# Mutations in a nanobody designed against HypA/HybF

The target was the hydrogenase nickel incorporation protein HypA/HybF from Bacillota.

Target sequence: MHDTHLIEKIYQSIVTLCKQNSIVKINEINIEVDEGSHIDGPHLLSHLKDRDSEMFGDWTVINVERKPYAKLTAVIKSIDGDGCE

Starting nanobody, numbered sequentially along the chain: EVQLLESGGGEVQPGGSLRLSCAASGFTFSDYVMSWYRQAPGKQREWVSTITSGGDIFYAESVKGRFTISRDNAKNTLYLQMSSLRAEDTAVYYCAARDADVPVIVPPLSALMDYWGQGTLVTVKP

Predicted starting complex, target first:
Amino acid sequence: MHDTHLIEKIYQSIVTLCKQNSIVKINEINIEVDEGSHIDGPHLLSHLKDRDSEMFGDWTVINVERKPYAKLTAVIKSIDGDGCE
Amino acid sequence: EVQLLESGGGEVQPGGSLRLSCAASGFTFSDYVMSWYRQAPGKQREWVSTITSGGDIFYAESVKGRFTISRDNAKNTLYLQMSSLRAEDTAVYYCAARDADVPVIVPPLSALMDYWGQGTLVTVKP
């Protein structure tokens, strides 16, 4: 249940960062999460695709690393994606 | 009434140092995630650093190794020690606060901050 709230905030942050950088299609995300999280790459990708099937798809690679952060913490290390032009 | 009051800005030569302070009042400081942002003329506001209520510390890549964030919960004060300053560090620096109850995402969304200071200008001479 905590993971759903964190996933929603991760999605909001990714979308905001992509809008600021004119990214419309994501190829790779590198992310760190707290050690108590159950988030992994496949499950995060499934949730992101449900939210936006044009920005995220089977081509998207999500790499997740765990770090000794406080609960409900995620760090977006990098986003690689394609612009709209 | 909530206040965040930044101070310590000024002019410095390249390679110089400054220490910024943000005095907080009107809320329980220790329950908040504190951040520094900066905005150069003509640019979007940019995240600089965050320190959580639990003491986790994060930096933007552009300042890592040169800036140090800290907090003193007894004095309700957030600090940013800046060293090895460069011309590209010229900006108005803002203190921001967000309730620790919500997920912490790094870099944090500026739109989700509960409180903002008015800013302090840092100018690094060319």

All structures and shifts in binding described here came from computation, not from experiment.

## 1. V104R

Introducing V104R into the binder was predicted to weaken binding greatly. In the starting design, V104 of the binder's CDR3 loop formed backbone-to-backbone hydrogen bonds with target L72 and A74 and rested against T73. With arginine, no reliable binding pose emerged. The long, charged side chain may have been incompatible with such close backbone pairing, and valine was kept.

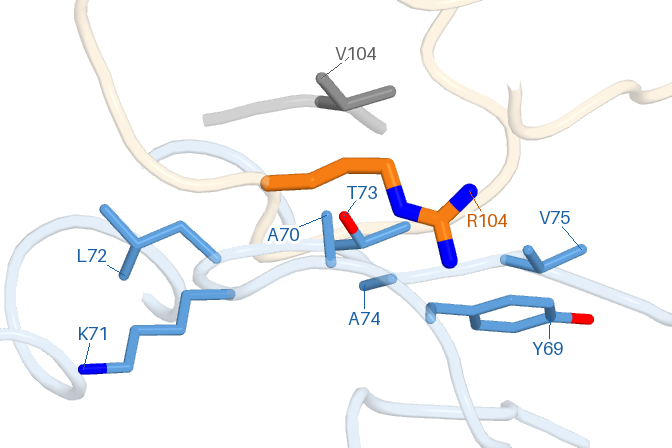
V104R laid onto the earlier pose, with the old side chain in gray, the new one in orange and target residues Y69 to V75 in blue. The close-ups each come from a single predicted structure, whose polar contacts are dashed; the text goes by what most predictions agree on, which may be fewer bonds.

## 2. L112F

In terms of predicted binding, the L112F candidate was improved. L112 in CDR3 had made no consistent contact with the target, whereas phenylalanine lay against K9 and Q12 on the target helix. Its larger ring probably reached the aliphatic stems of these polar side chains more easily. This candidate became the parent sequence, the basis for further mutations.

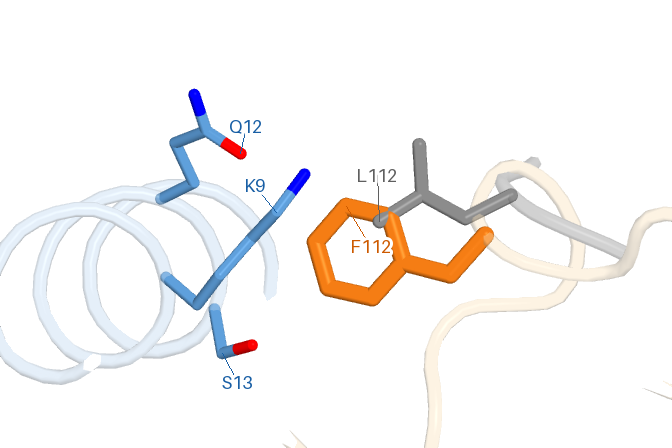
L112F beside target K9, Q12 and S13.

## 3. D56N

The D56N candidate's computed affinity was essentially maintained. At this CDR2 position, aspartate and asparagine both contacted target Y69 and hydrogen-bonded to the backbone of A70. The two side chains are similar in shape and both accept hydrogen bonds, so the negative charge appeared dispensable. The parent sequence retained D56.

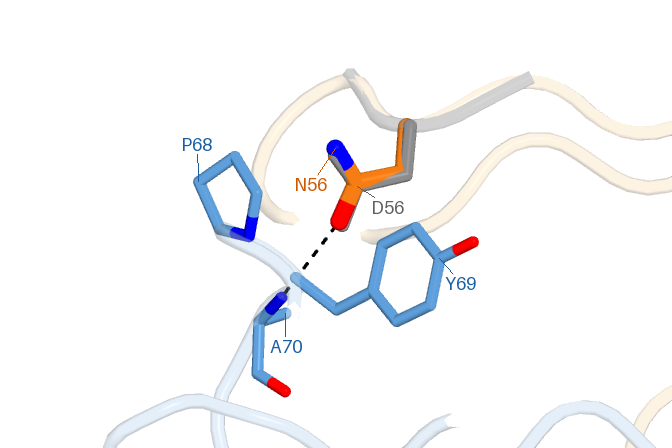
D56N beside target P68, Y69 and A70.

## 4. V106I

With V106I, the modelled complex seemed more tightly bound. This CDR3 residue kept its backbone hydrogen bonds to A74 and I76 of the target strand, along with its packing against V75. The partners were unchanged, but isoleucine's extra carbon may have filled the space better while preserving the β-branching that suits an extended backbone. V106I joined L112F in the parent sequence.

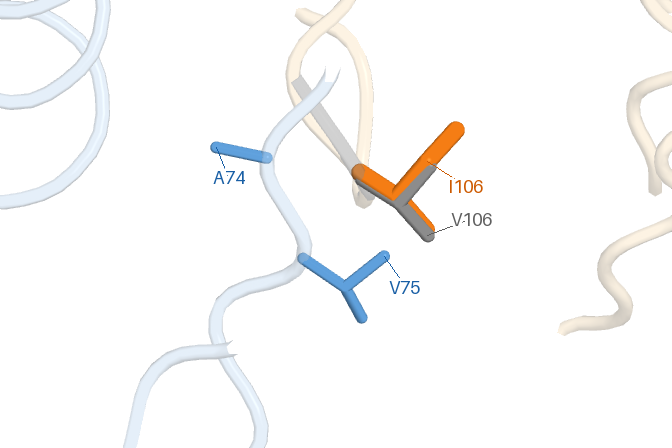
V106I beside target A74 and V75.

## 5. I106K

All told, the I106K candidate was expected to bind far more weakly. Isoleucine had paired with the target strand and covered V75, but the lysine variant could not be placed on the target with confidence. Lysine lacks β-branching and would bring a charge to a nonpolar contact, either of which could have disrupted the pairing. The mutation was dropped.

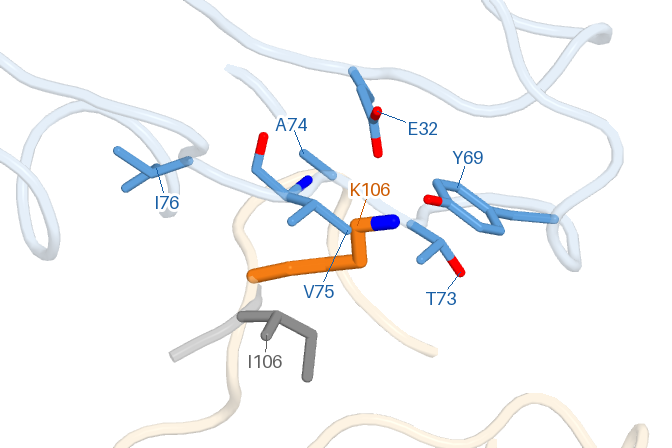
I106K laid onto the earlier pose, with target E32, Y69 and T73 to I76.

## 6. P107L

In the P107L candidate, the predicted association was much weaker than in the parent sequence. P107 in CDR3 had rested on L17 of the target helix, and its replacement left no dependable model of the complex. Because leucine is also hydrophobic, the loss suggested a need for proline's compact ring or its restraint on the backbone. Proline stayed.

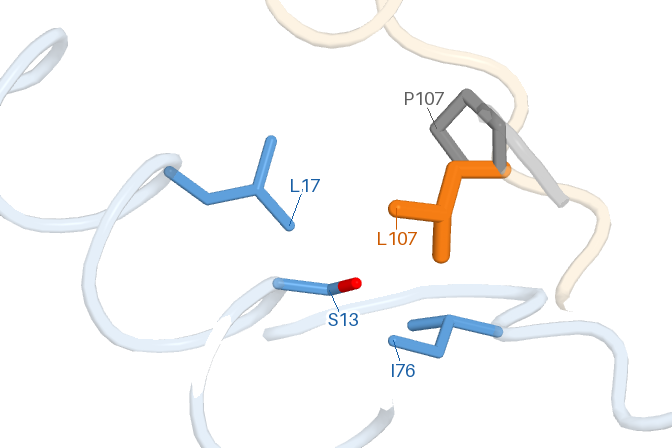
P107L beside target S13, L17 and I76.

## 7. F58Y

When F58Y was introduced, computed binding weakened. F58 in CDR2 had bridged target Y69, in a loop, and V75, in the strand. Tyrosine kept the Y69 contact but lost V75, possibly because the ring moved to accommodate its polar hydroxyl group. The mutation was not adopted.

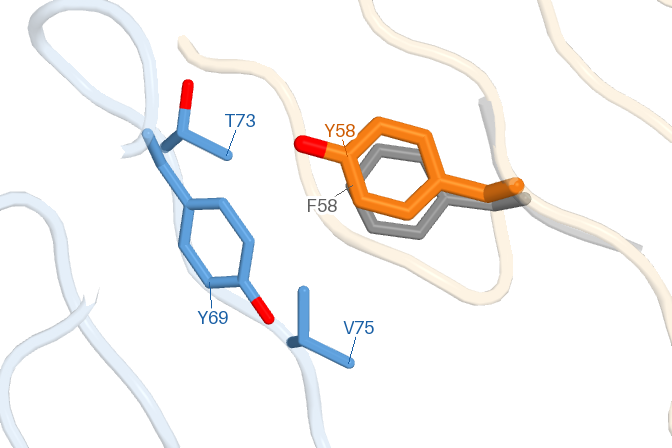
F58Y beside target Y69, T73 and V75.

## 8. F58I

As for predicted binding, the F58I candidate was severely impaired. Where phenylalanine had spanned target Y69 and V75, isoleucine yielded no convincing bound arrangement. A shorter, branched side chain presumably could not supply the reach and flat face of the ring, despite being nonpolar. F58 was retained.

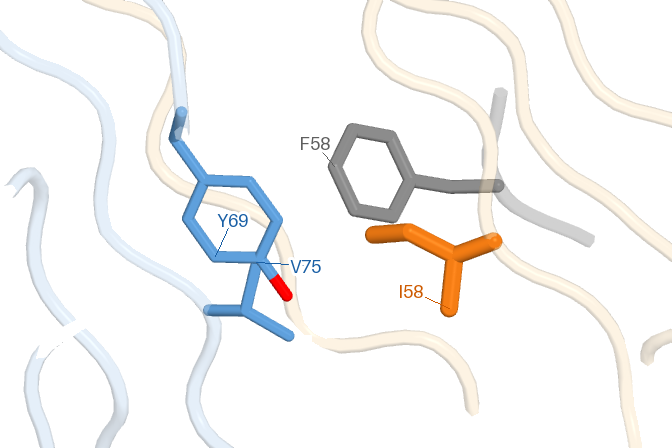
F58I beside target Y69 and V75.

## 9. I106L

The I106L candidate's modelled affinity decreased sharply. Leucine still formed the backbone hydrogen bonds with target A74 and I76 and still touched V75, so the contacts did not explain the result. Valine and isoleucine, both β-branched, fared better here than leucine or lysine, suggesting that branching next to the backbone helped hold the strand conformation. The parent sequence kept I106.

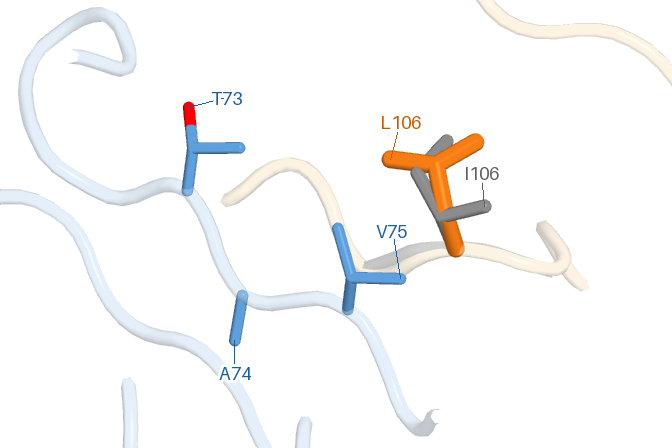
I106L beside target T73, A74 and V75.

## 10. I105D

With I105D, the complex was predicted to be far more loosely bound. I105 in CDR3 had nestled between K9, I10 and S13 of the target helix and I76 of the strand. No trustworthy pose was found with aspartate. Burying a carboxylate against the target's isoleucines would probably carry a high desolvation cost, even with K9 nearby. The mutation was discarded.

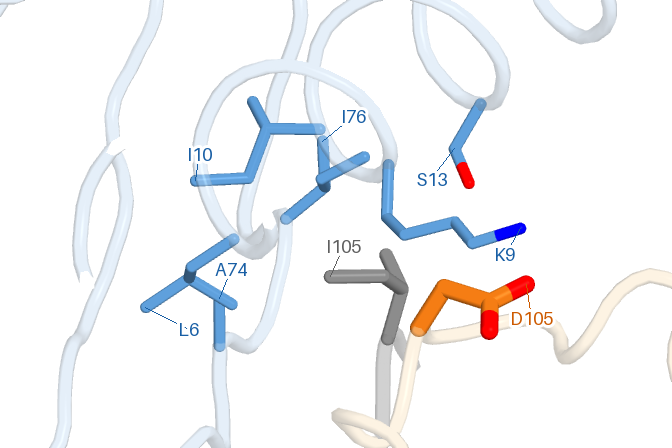
I105D laid onto the earlier pose, among target residues including K9, I10, S13 and I76.

## 11. P103V

Overall, the P103V candidate was computed to bind much more weakly. P103 in CDR3 had contacted target H5, L6, K9 and L72, and valine kept the helix contacts but lost L72. Elsewhere, binder F112 lost target Q12, and binder R98 came close to the like-charged target K9. Proline may therefore have shaped the surrounding loop as well as filling its own site, and it was retained.

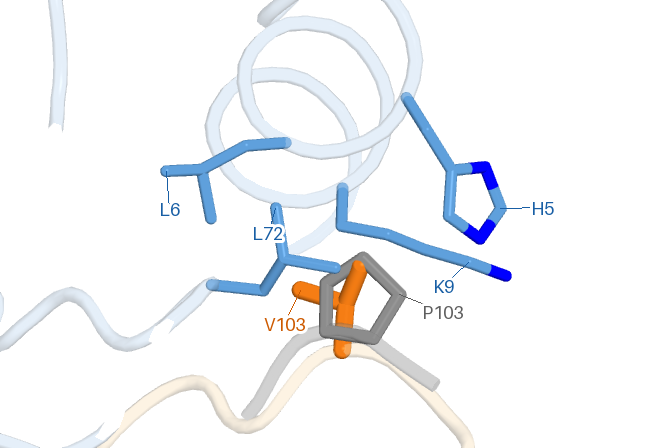
P103V beside target H5, L6, K9 and L72.

## 12. L109H

In the L109H candidate, the modelled interaction was far weaker than in the parent sequence. L109 in CDR3 had lain across S13 and T16 of the target helix, whereas histidine touched only T16. Although both target residues are polar, leucine's aliphatic side chain apparently fitted their surface better than a flat, polar ring. Leucine remained in place.

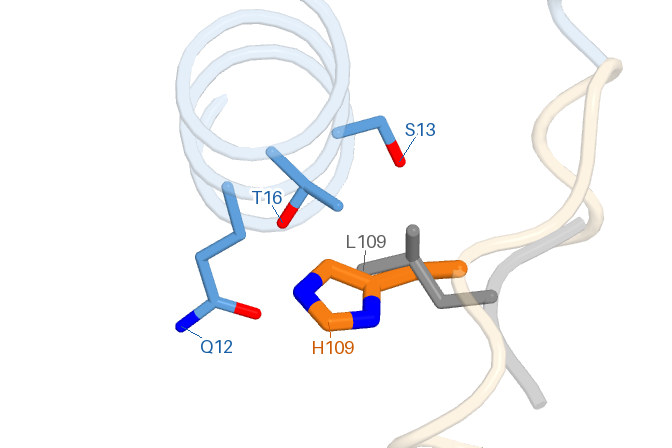
L109H beside target Q12, S13 and T16.

## 13. I105E

Placing I105E in the binder was predicted to weaken binding drastically. Isoleucine's packing against target K9, I10, S13 and I76 gave way to a complex with no well-defined pose. Glutamate's extra length did not remedy the loss seen with aspartate, consistent with a hydrophobic site that tolerated negative charge poorly. I105 was kept.

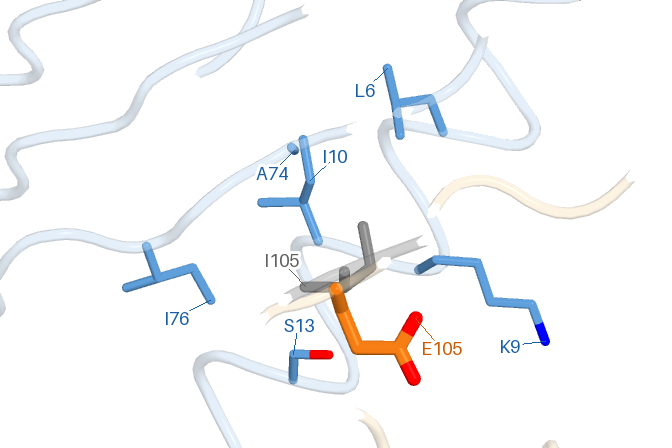
I105E laid onto the earlier pose, with target L6, K9, I10, S13, A74 and I76.

## 14. L109Q

In computed binding, the L109Q candidate was strongly impaired. Glutamine left target S13 and T16 for L17, and the binder shifted its position. Binder D101 gained a salt bridge and a backbone hydrogen bond with target K9, while binder P103 exchanged target H5 and L6 for I10. Binder V104 also lost its backbone pairing with target L72. The new polar contacts apparently could not compensate for the disturbed packing and pairing, and the mutation was set aside.

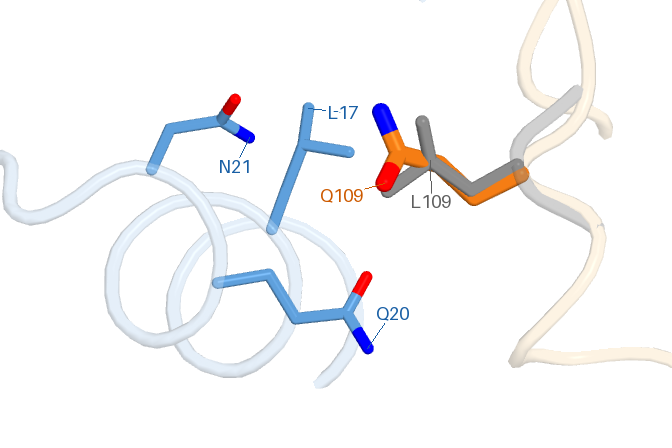
L109Q with the earlier binder laid onto the new pose, beside target L17, Q20 and N21.

## 15. F58M

The F58M candidate's predicted affinity fell steeply. With methionine in place of the ring that had contacted target Y69 and V75, the binder's placement became uncertain. Both nonaromatic replacements cost more than tyrosine had, which pointed to a need for an aromatic ring against Y69. The parent sequence was unchanged.

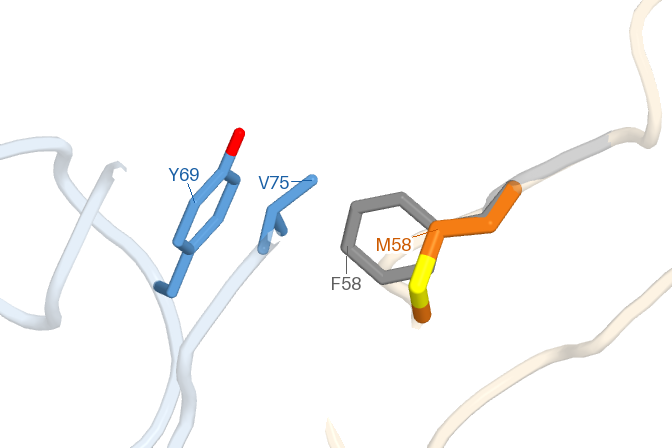
F58M laid onto the earlier pose, beside target Y69 and V75.

## 16. R98Q

With R98Q, the computed complex appeared more tightly bound. R98 in CDR3 had no persistent target contact, and glutamine only grazed target K9. Packing was lost between binder V104 and target T73 and between binder F112 and target Q12, so direct contacts did not account for the gain. Removing a positive charge may have eased repulsion from K9, which R98 had approached in the P103V candidate. R98Q was carried into the parent sequence.

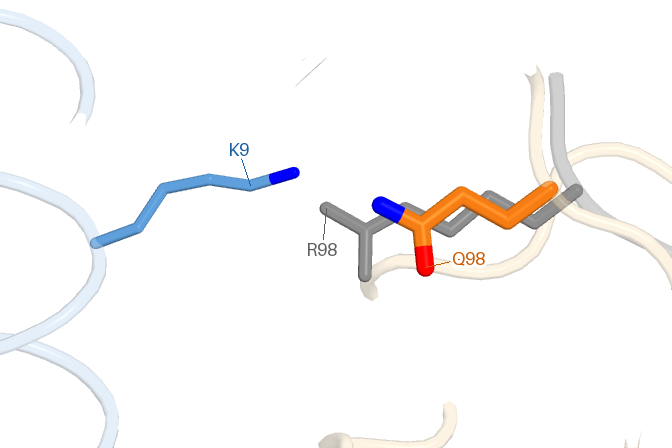
R98Q beside target K9.

## 17. F112L

On balance, the F112L candidate, which restored the starting residue, was expected to bind more weakly. Leucine contacted target K9 as phenylalanine had, and binder L109 gained a contact with target Q12, so the contacts alone offered no explanation. The result agreed with the earlier gain from L112F and suggested that the broader ring covered K9 more effectively. F112 was kept.

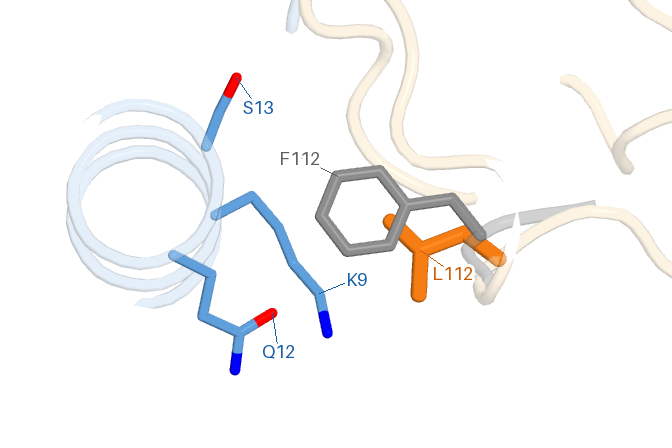
F112L beside target K9, Q12 and S13.

## 18. P103Y

In the P103Y candidate, predicted binding was weaker than in the parent sequence. Tyrosine preserved the contacts with target H5, L6 and L72, as well as a backbone hydrogen bond to K9 that proline made in this parent sequence. However, it no longer packed against K9, and binder I105 lost target I10. The bulky ring may have nudged the loop away from the helix. The penalty was smaller than with valine, perhaps because tyrosine still reached L72. Proline was retained.

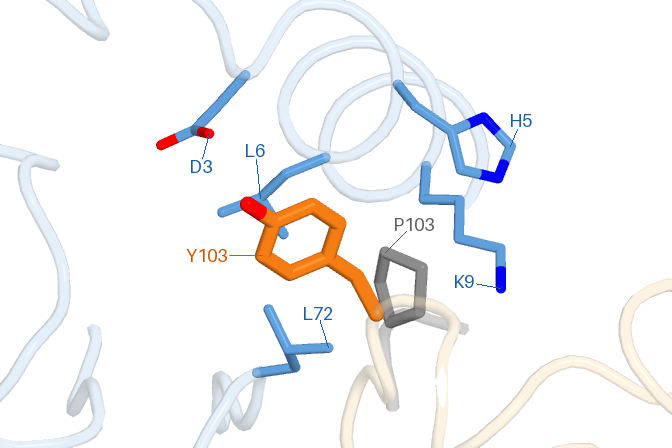
P103Y beside target D3, H5, L6, K9 and L72.

## Resulting design and target preferences

The best design combined R98Q, V106I and L112F. It had a confidently modelled interface and was predicted to bind far better than the starting nanobody.

Final sequence: EVQLLESGGGEVQPGGSLRLSCAASGFTFSDYVMSWYRQAPGKQREWVSTITSGGDIFYAESVKGRFTISRDNAKNTLYLQMSSLRAEDTAVYYCAAQDADVPVIIPPLSAFMDYWGQGTLVTVKP

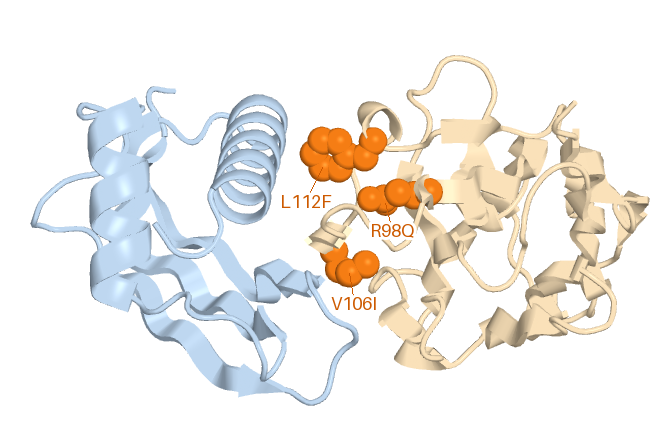
The whole final complex, with the target in pale blue, the binder in pale orange and the side chains changed by R98Q, V106I and L112F as orange spheres.

The predictions favored a binder whose CDR3 paired its backbone with target L72, A74 and I76 while presenting nonpolar side chains to the adjacent helix. Binder positions 104 and 106 carried the pairing and did best with β-branched residues, valine and isoleucine respectively. Binder I105 filled the space between helix and strand, and P103, P107 and L109 lined the helix. Phenylalanine was preferred at binder position 58, against target Y69 and V75, and at 112, against target K9. Neutral glutamine was favored over arginine at binder position 98, while either aspartate or asparagine served at 56.

The predictions disfavored every charged residue tried at binder positions 104 to 106, the polar replacements at 109, and the substitutions of P103 or P107. Hydrophobicity alone was not enough, since leucine at 106 and isoleucine or methionine at 58 all brought large predicted losses. Those sites appeared to need a particular shape as well: β-branching at 106 and an aromatic ring, preferably without a hydroxyl, at 58.